# A two-helix minibinder on a DUF2383 domain-containing protein

The starting design is an 86-residue minibinder that lays two helices against a largely helical face of its target, a DUF2383 domain-containing protein from Pseudomonadota.

Target sequence, possibly a single domain of the protein: MTKENRPSADTNPDASTAAPSAPRVVDVLNELLETTREAEFGFQACADEAAAARLQEVFYHRAEQCQQAADELVRLIWRFGGSPAEGDAASGALHRGWVHIKGAVGADTDLSMLEECERREDAAVARYREALAQNLPPEVRSFVERQAQCAQRNHDQIGDLRSEASSRG

Starting binder: DDDDDDDDDDSSSSYWMRSYARQIRQIEANLEDARSELAEVEAALDDDDDEGREEREREAKQLRGLIKYFKKRLERLLKYMRRRLQ

In silico complex, binder last:
Amino acid sequence: MTKENRPSADTNPDASTAAPSAPRVVDVLNELLETTREAEFGFQACADEAAAARLQEVFYHRAEQCQQAADELVRLIWRFGGSPAEGDAASGALHRGWVHIKGAVGADTDLSMLEECERREDAAVARYREALAQNLPPEVRSFVERQAQCAQRNHDQIGDLRSEASSRG
Amino acid sequence: DDDDDDDDDDSSSSYWMRSYARQIRQIEANLEDARSELAEVEAALDDDDDEGREEREREAKQLRGLIKYFKKRLERLLKYMRRRLQ
């Protein structure tokens, strides 16, 4: 029997934050790991395919941030007694949209990449914020808050670049 | 056409090679850290009594898993880089 129930009726928040269930924390971290690895792969692919050097730079930088975040997530999962969900991470992260971007070539694909990346970062921000609704240890919560902020900033930067690109057409 | 002044100066080859190199170095640093930690845990296992051995065996297993994970990531990244160079 897992201790995932919501004792919000008679418990104060300190009971929830004092003893988060390690299996629950591992489940949350593995969901975020999948999201983060999907983003890492997707931004790497977009960077490889982008025609404009500015877009290449933005996408590579984000892929590198995602790599660092994924590596930290893996360490956190081990620390809480879990193991990183291995499934076929590449195929799971390849969700058909990122694979579609990897097949595109040429300058006309930059706007399509920006639109897809913007949608993907918006979804990633939502995933990180959903995780913050869980009972998380303070260290994990601080890390996830930082990743949500990074994803939000990248989303906003991509949105600005997308607006610039679409105003030409 | 003034919208076409996004310079495609050849920094794109510089960006992808620099990015892949940074990513490789990060994974290699993670591998080095994990291997170093495993060596320490294994040394303590050899000197340890039975009381702490089960905990350190669990830790060693986790570190071997972590090393295997980062090796797979490195192999994937090197494969991408090799393909790009062809």

All structures and effects on binding described here come from a predictive model, not from laboratory measurement.

On the binder's first helix, Y15, W16 and S19 gather around target Y60, R22 pairs with target E64, and Q23 lies among target Q44, E64 and Q67. On the second helix, binder Q62 and L66 rest against target W78. Salt bridges link binder K72 to target E86, binder R73 to target E40 and D71, and binder R84 to target D48. Each round mutates the reference, meaning the best design so far, and is judged against it.

## Round 1: Q62F

The mutation Q62F, on the second helix, sharply reduces predicted binding. Phenylalanine lies against target W78, as glutamine does. Elsewhere, binder Q23 loses a backbone hydrogen bond with target Q67, while binder Y80 gains a hydrogen bond to target D48. These shifts hardly explain so large a drop, but an aromatic partner for the tryptophan is evidently no automatic gain. The starting design remains the reference.

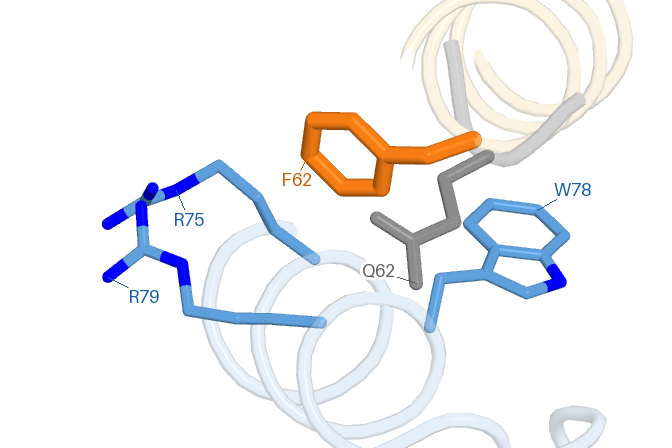
Q62F near target R75, W78 and R79 (blue), with the old side chain (gray) overlaid on the pose of the new one (orange). Here and below, any dashes link polar atoms that lie close in one sampled model; some don't hold up in repeat predictions, and the text doesn't count them.

## Round 2: Q23L and K72N

With Q23L on the first helix and K72N on the second, the design ranks far lower. Leucine still touches target E64 and Q67 but gives up the hydrogen bonds to target Q44 and Q67. The short, neutral asparagine loses the salt bridge to target E86. Either polar loss could be responsible, and neither mutation is kept.

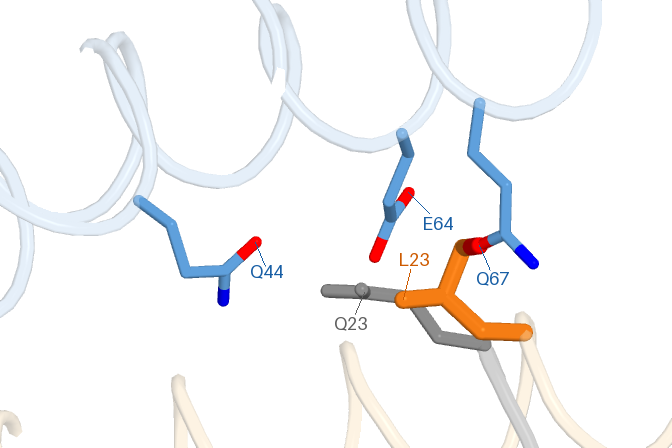
Q23L beside target Q44, E64 and Q67.

## Round 3: Q62V and G65I

Combining Q62V and G65I on the second helix is predicted to weaken binding. In the reference, binder Q62 meets target W78 and binder G65 only grazes it. The variant sits differently, with its valine against target W98 and V99 and its isoleucine against target F41 and A45. The added hydrophobic surface may favor this other placement. Both mutations are dropped.

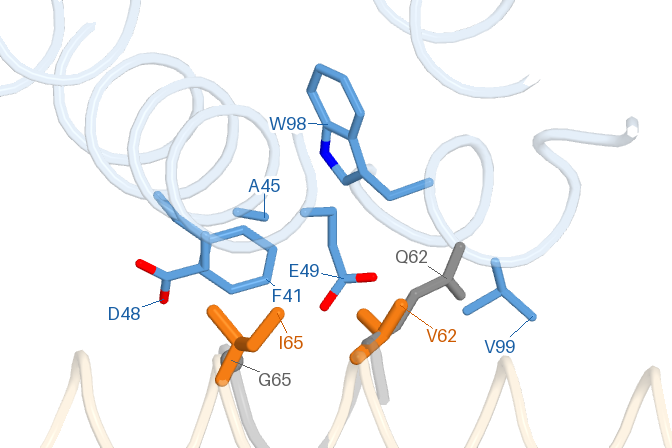
Q62V and G65I with target F41, A45, D48, E49, W98 and V99, the old binder overlaid on the new pose.

## Round 4: Q23L and L66M

Predicted affinity is lower when Q23L is paired with L66M. Methionine preserves the second helix's contact with target W78, while leucine again forfeits the hydrogen bonds of binder Q23, suggesting that this site prefers a polar side chain. The setback is smaller than in round 2, which hints that K72N carries its own cost, although it is not tested alone. The reference stands.

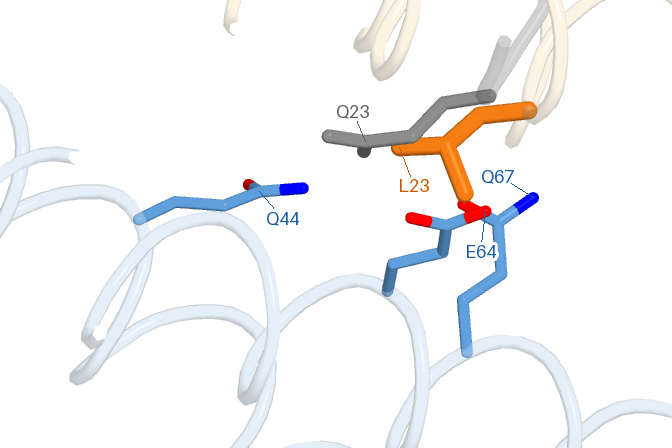
Q23L in this variant, with target Q44, E64 and Q67.

## Round 5: F70L and L77M

The second-helix mutations F70L and L77M are together expected to hurt binding. The ring of binder F70 lies against target D71, which the smaller leucine scarcely reaches. Binder position 77 makes no lasting contact in either form. Lost packing at position 70 is therefore a plausible cause, though the pair cannot be separated. Neither is adopted.

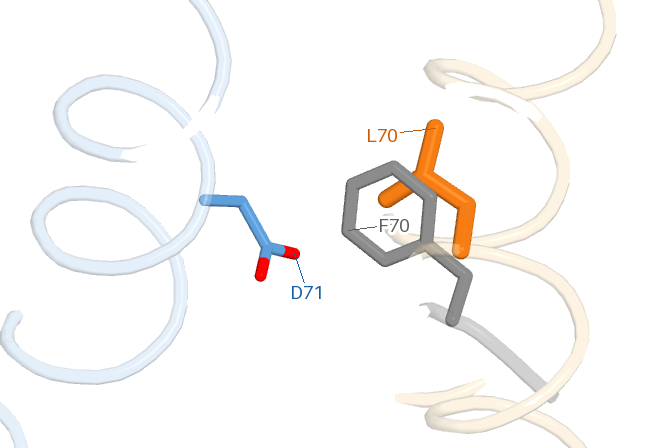
F70L next to target D71.

## Round 6: Q23R

Predicted binding is improved by Q23R alone. Arginine retains glutamine's contacts with target Q44, E64 and Q67, adding a salt bridge to target E40 and further hydrogen bonding to Q67. Its long chain and positive, hydrogen-donating tip appear well matched to this cluster of acids and amides. Elsewhere, binder I27 settles against target Q67, and binder Y80 engages target Q44 and D48. This variant becomes the reference.

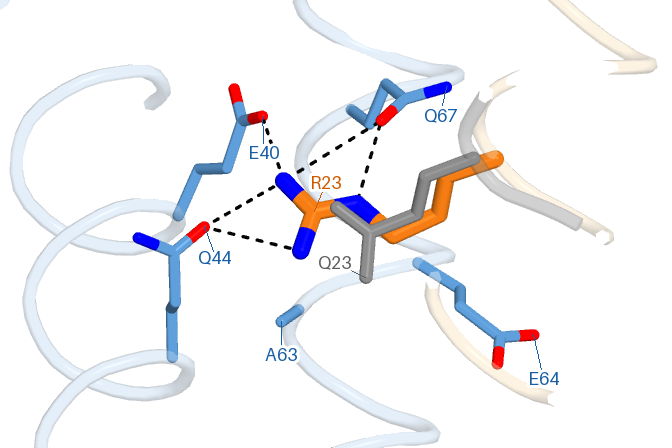
Q23R among target E40, Q44, A63, E64 and Q67.

## Round 7: R23N and Q62M

Introducing R23N with Q62M greatly lowers predicted affinity. Asparagine touches only target E64, losing the links to target E40, Q44 and Q67, whereas methionine stays against target W78. Polarity without reach seems insufficient at binder position 23, although Q62M may share the blame. The reference keeps R23 and Q62.

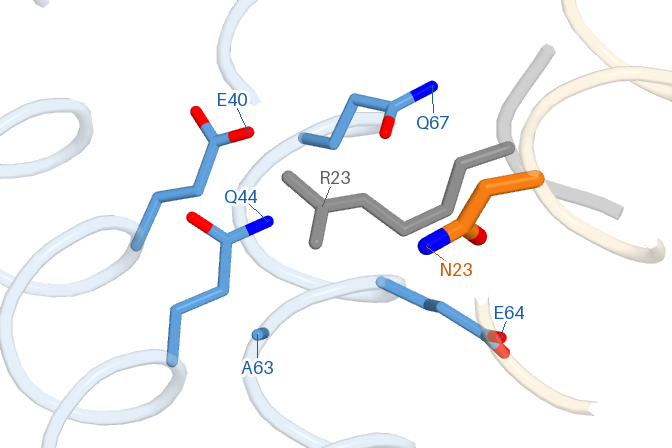
R23N with target E40, Q44, A63, E64 and Q67.

## Round 8: D3K and I27A

The design carrying D3K, in the acidic N-terminal loop, and I27A, on the first helix, ranks higher. Neither new side chain holds a steady contact, and alanine gives up isoleucine's packing against target Q67. However, binder Y69 now touches and hydrogen-bonds to target D71, and binder F70 reaches target R75. A smaller residue at position 27 may let the second helix settle, or the charge reversal may ease repulsion from an acidic target face. Both mutations are carried forward.

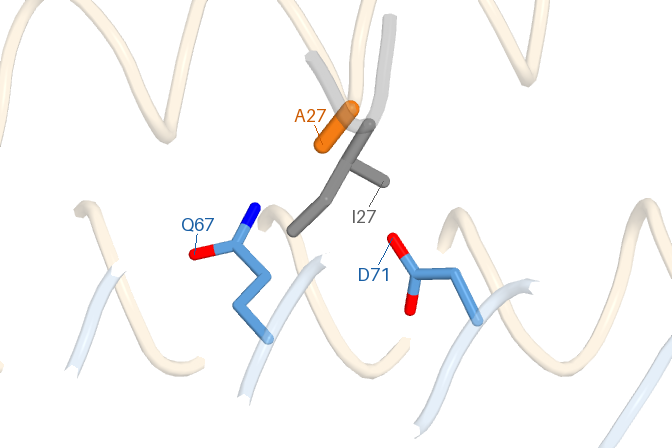
I27A near target Q67 and D71.

## Round 9: Y15I and Y69N

Y15I and Y69N, one on each helix, are jointly predicted to strengthen binding. Binder Y15 rests only on target E57 in the reference, while isoleucine fits against target A53, Q56, E57 and Y60. Asparagine at binder position 69 leaves target D71, stays against target V74 and hydrogen-bonds to target W78. Binder E37 also gains a salt bridge to target R75, as binder N30 and F70 let go of that residue. Snugger aliphatic packing and the new polar links could each contribute, and both mutations enter the reference.

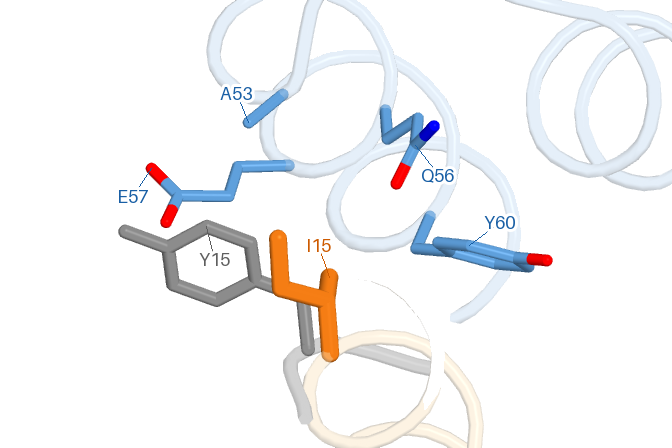
Y15I against target A53, Q56, E57 and Y60.

## Round 10: D9G and Y80F

Predicted binding is essentially unchanged by D9G and Y80F. Binder position 9, in the loop, has no stable contact either way. On the second helix, phenylalanine lacks the hydroxyl that bonds to target D48 and only brushes target Q44 and D48. The tyrosine's hydrogen bond thus looks dispensable, unless D9G offsets its loss. The reference is retained.

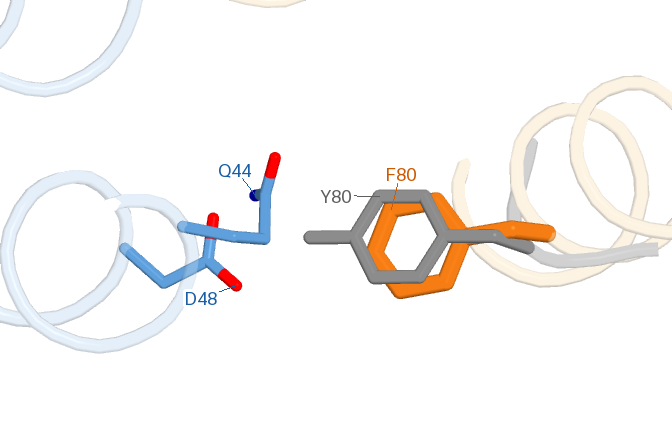
Y80F beside target Q44 and D48.

## Round 11: L77V

L77V ranks about level with the reference. Leucine and valine alike only skim target Q67 from the second helix, so the extra length seems to matter little. Small packing gains elsewhere accompany the loss of the hydrogen bond between binder Y80 and target D48. The mutation is not carried forward.

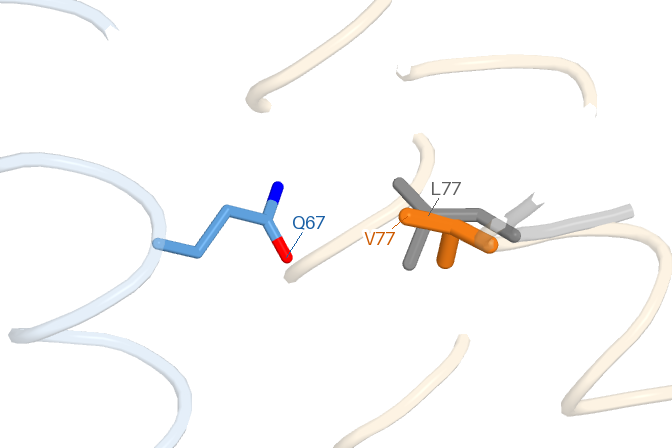
L77V near target Q67.

## Round 12: R23Q and Q62V

R23Q together with Q62V is predicted to weaken binding substantially. Back at glutamine, binder position 23 loses its bonds to target E40 and Q44. Valine still touches target W78 but cannot make the hydrogen bond that the reference's Q62 donates to that residue's backbone. Binder E37 and R73 also lose salt bridges, to target R75 and E40 respectively. Undoing round 6 probably explains part of the drop, and both mutations are discarded.

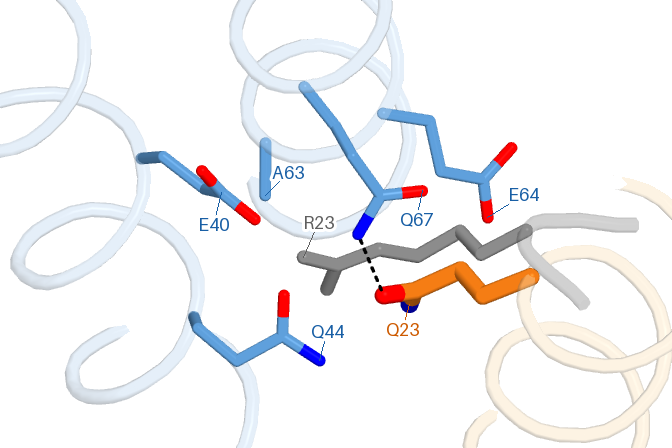
R23Q amid target E40, Q44, A63, E64 and Q67.

## Round 13: R73Y

The single mutation R73Y ranks far lower. In the reference, this second-helix arginine bridges target E40 and D71 and lies along target Q67. The tyrosine variant cannot be placed reliably on the target, so its contacts are unknown. A neutral ring presumably cannot replace a positive charge between carboxylates. R73 stays.

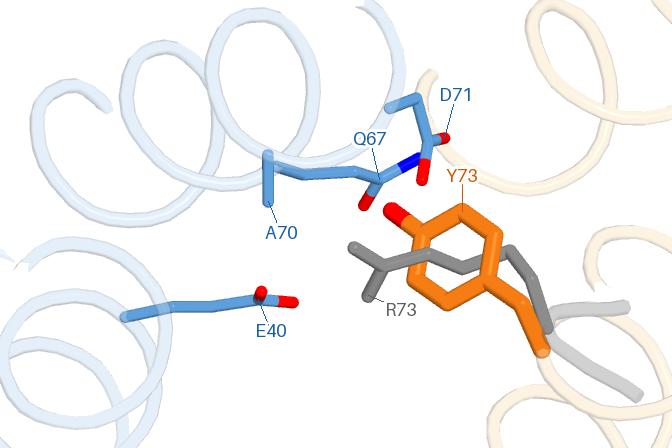
R73Y superimposed on the reference pose, with target E40, Q67, A70 and D71.

## Round 14: L66V and F70Q

L66V and F70Q, about a turn apart on the second helix, are expected to hurt binding severely. In the reference, binder L66 nestles against target V74, R75 and W78, and binder F70 covers target D71. The model finds no dependable arrangement for the variant. Shortening one hydrophobic side chain and making the other polar may undermine this patch, though their shares are unknown. Neither is kept.

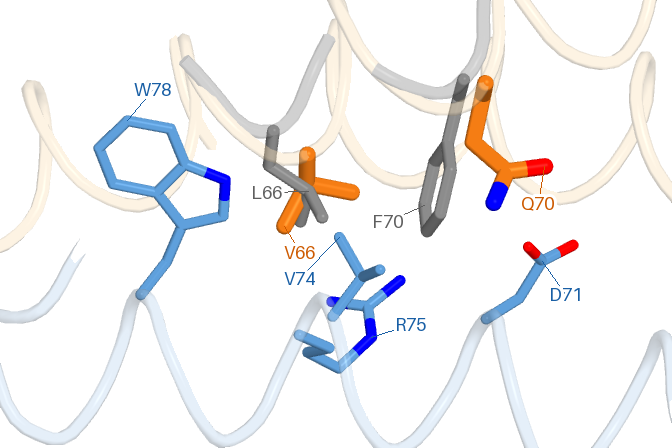
L66V and F70Q superimposed on the reference pose, with target D71, V74, R75 and W78.

## Round 15: Q62W and Y80K

Predicted affinity is much lower with Q62W and Y80K. The reference uses Q62 to bond to the backbone of target W78, and Y80 to meet target Q44 and D48. The variant's placement is too uncertain to assign new contacts. Rounds 1 and 10 cast more suspicion on the bulky ring at binder position 62, but lysine at position 80 is untested alone. The reference stays as it is.

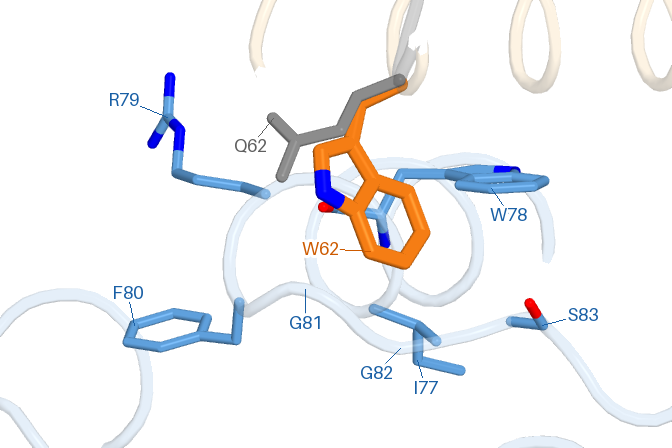
Q62W superimposed on the reference pose, with target I77, W78, R79, F80, G81, G82 and S83.

## The final design and what the target favors

The best design is the reference from round 9, carrying D3K, Y15I, Q23R, I27A and Y69N. It ranks far above the start, and its interface is predicted with confidence.

Final binder: DDKDDDDDDDSSSSIWMRSYARRIRQAEANLEDARSELAEVEAALDDDDDEGREEREREAKQLRGLIKNFKKRLERLLKYMRRRLQ

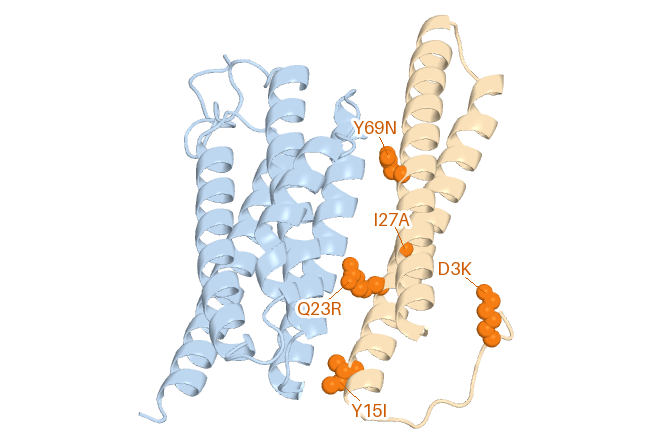
The final complex, with the target pale blue, the binder pale orange and the side chains that differ from the start as orange spheres.

The predictions favor long, positive side chains facing the target's acids. The clearest cases, each tested by a single mutation, are binder R23, which spans target E40, Q44, E64 and Q67, and binder R73, which joins target E40 and D71. Binder R22, K72 and R84 supply further salt bridges.

On either side of this charged center, the favored design surrounds a target aromatic residue. Binder I15, W16 and S19 pack around target Y60. At target W78, hydrophobic binder L66 is accompanied by the hydrogen-bonding amides of binder Q62 and N69, with the ring of binder F70 nearby on target D71. The binder's I15 and N69 are supported only as a pair, as are its K3 and A27, while positions 77 and 80 appear to tolerate conservative changes.

The predictions argue against shorter, neutral residues at binder position 23, tyrosine in place of R73, and trimming L66 and F70 together. They also discourage hydrophobic replacements for binder Q62, since every variant containing one ranks lower, even when it still touches the target's tryptophan.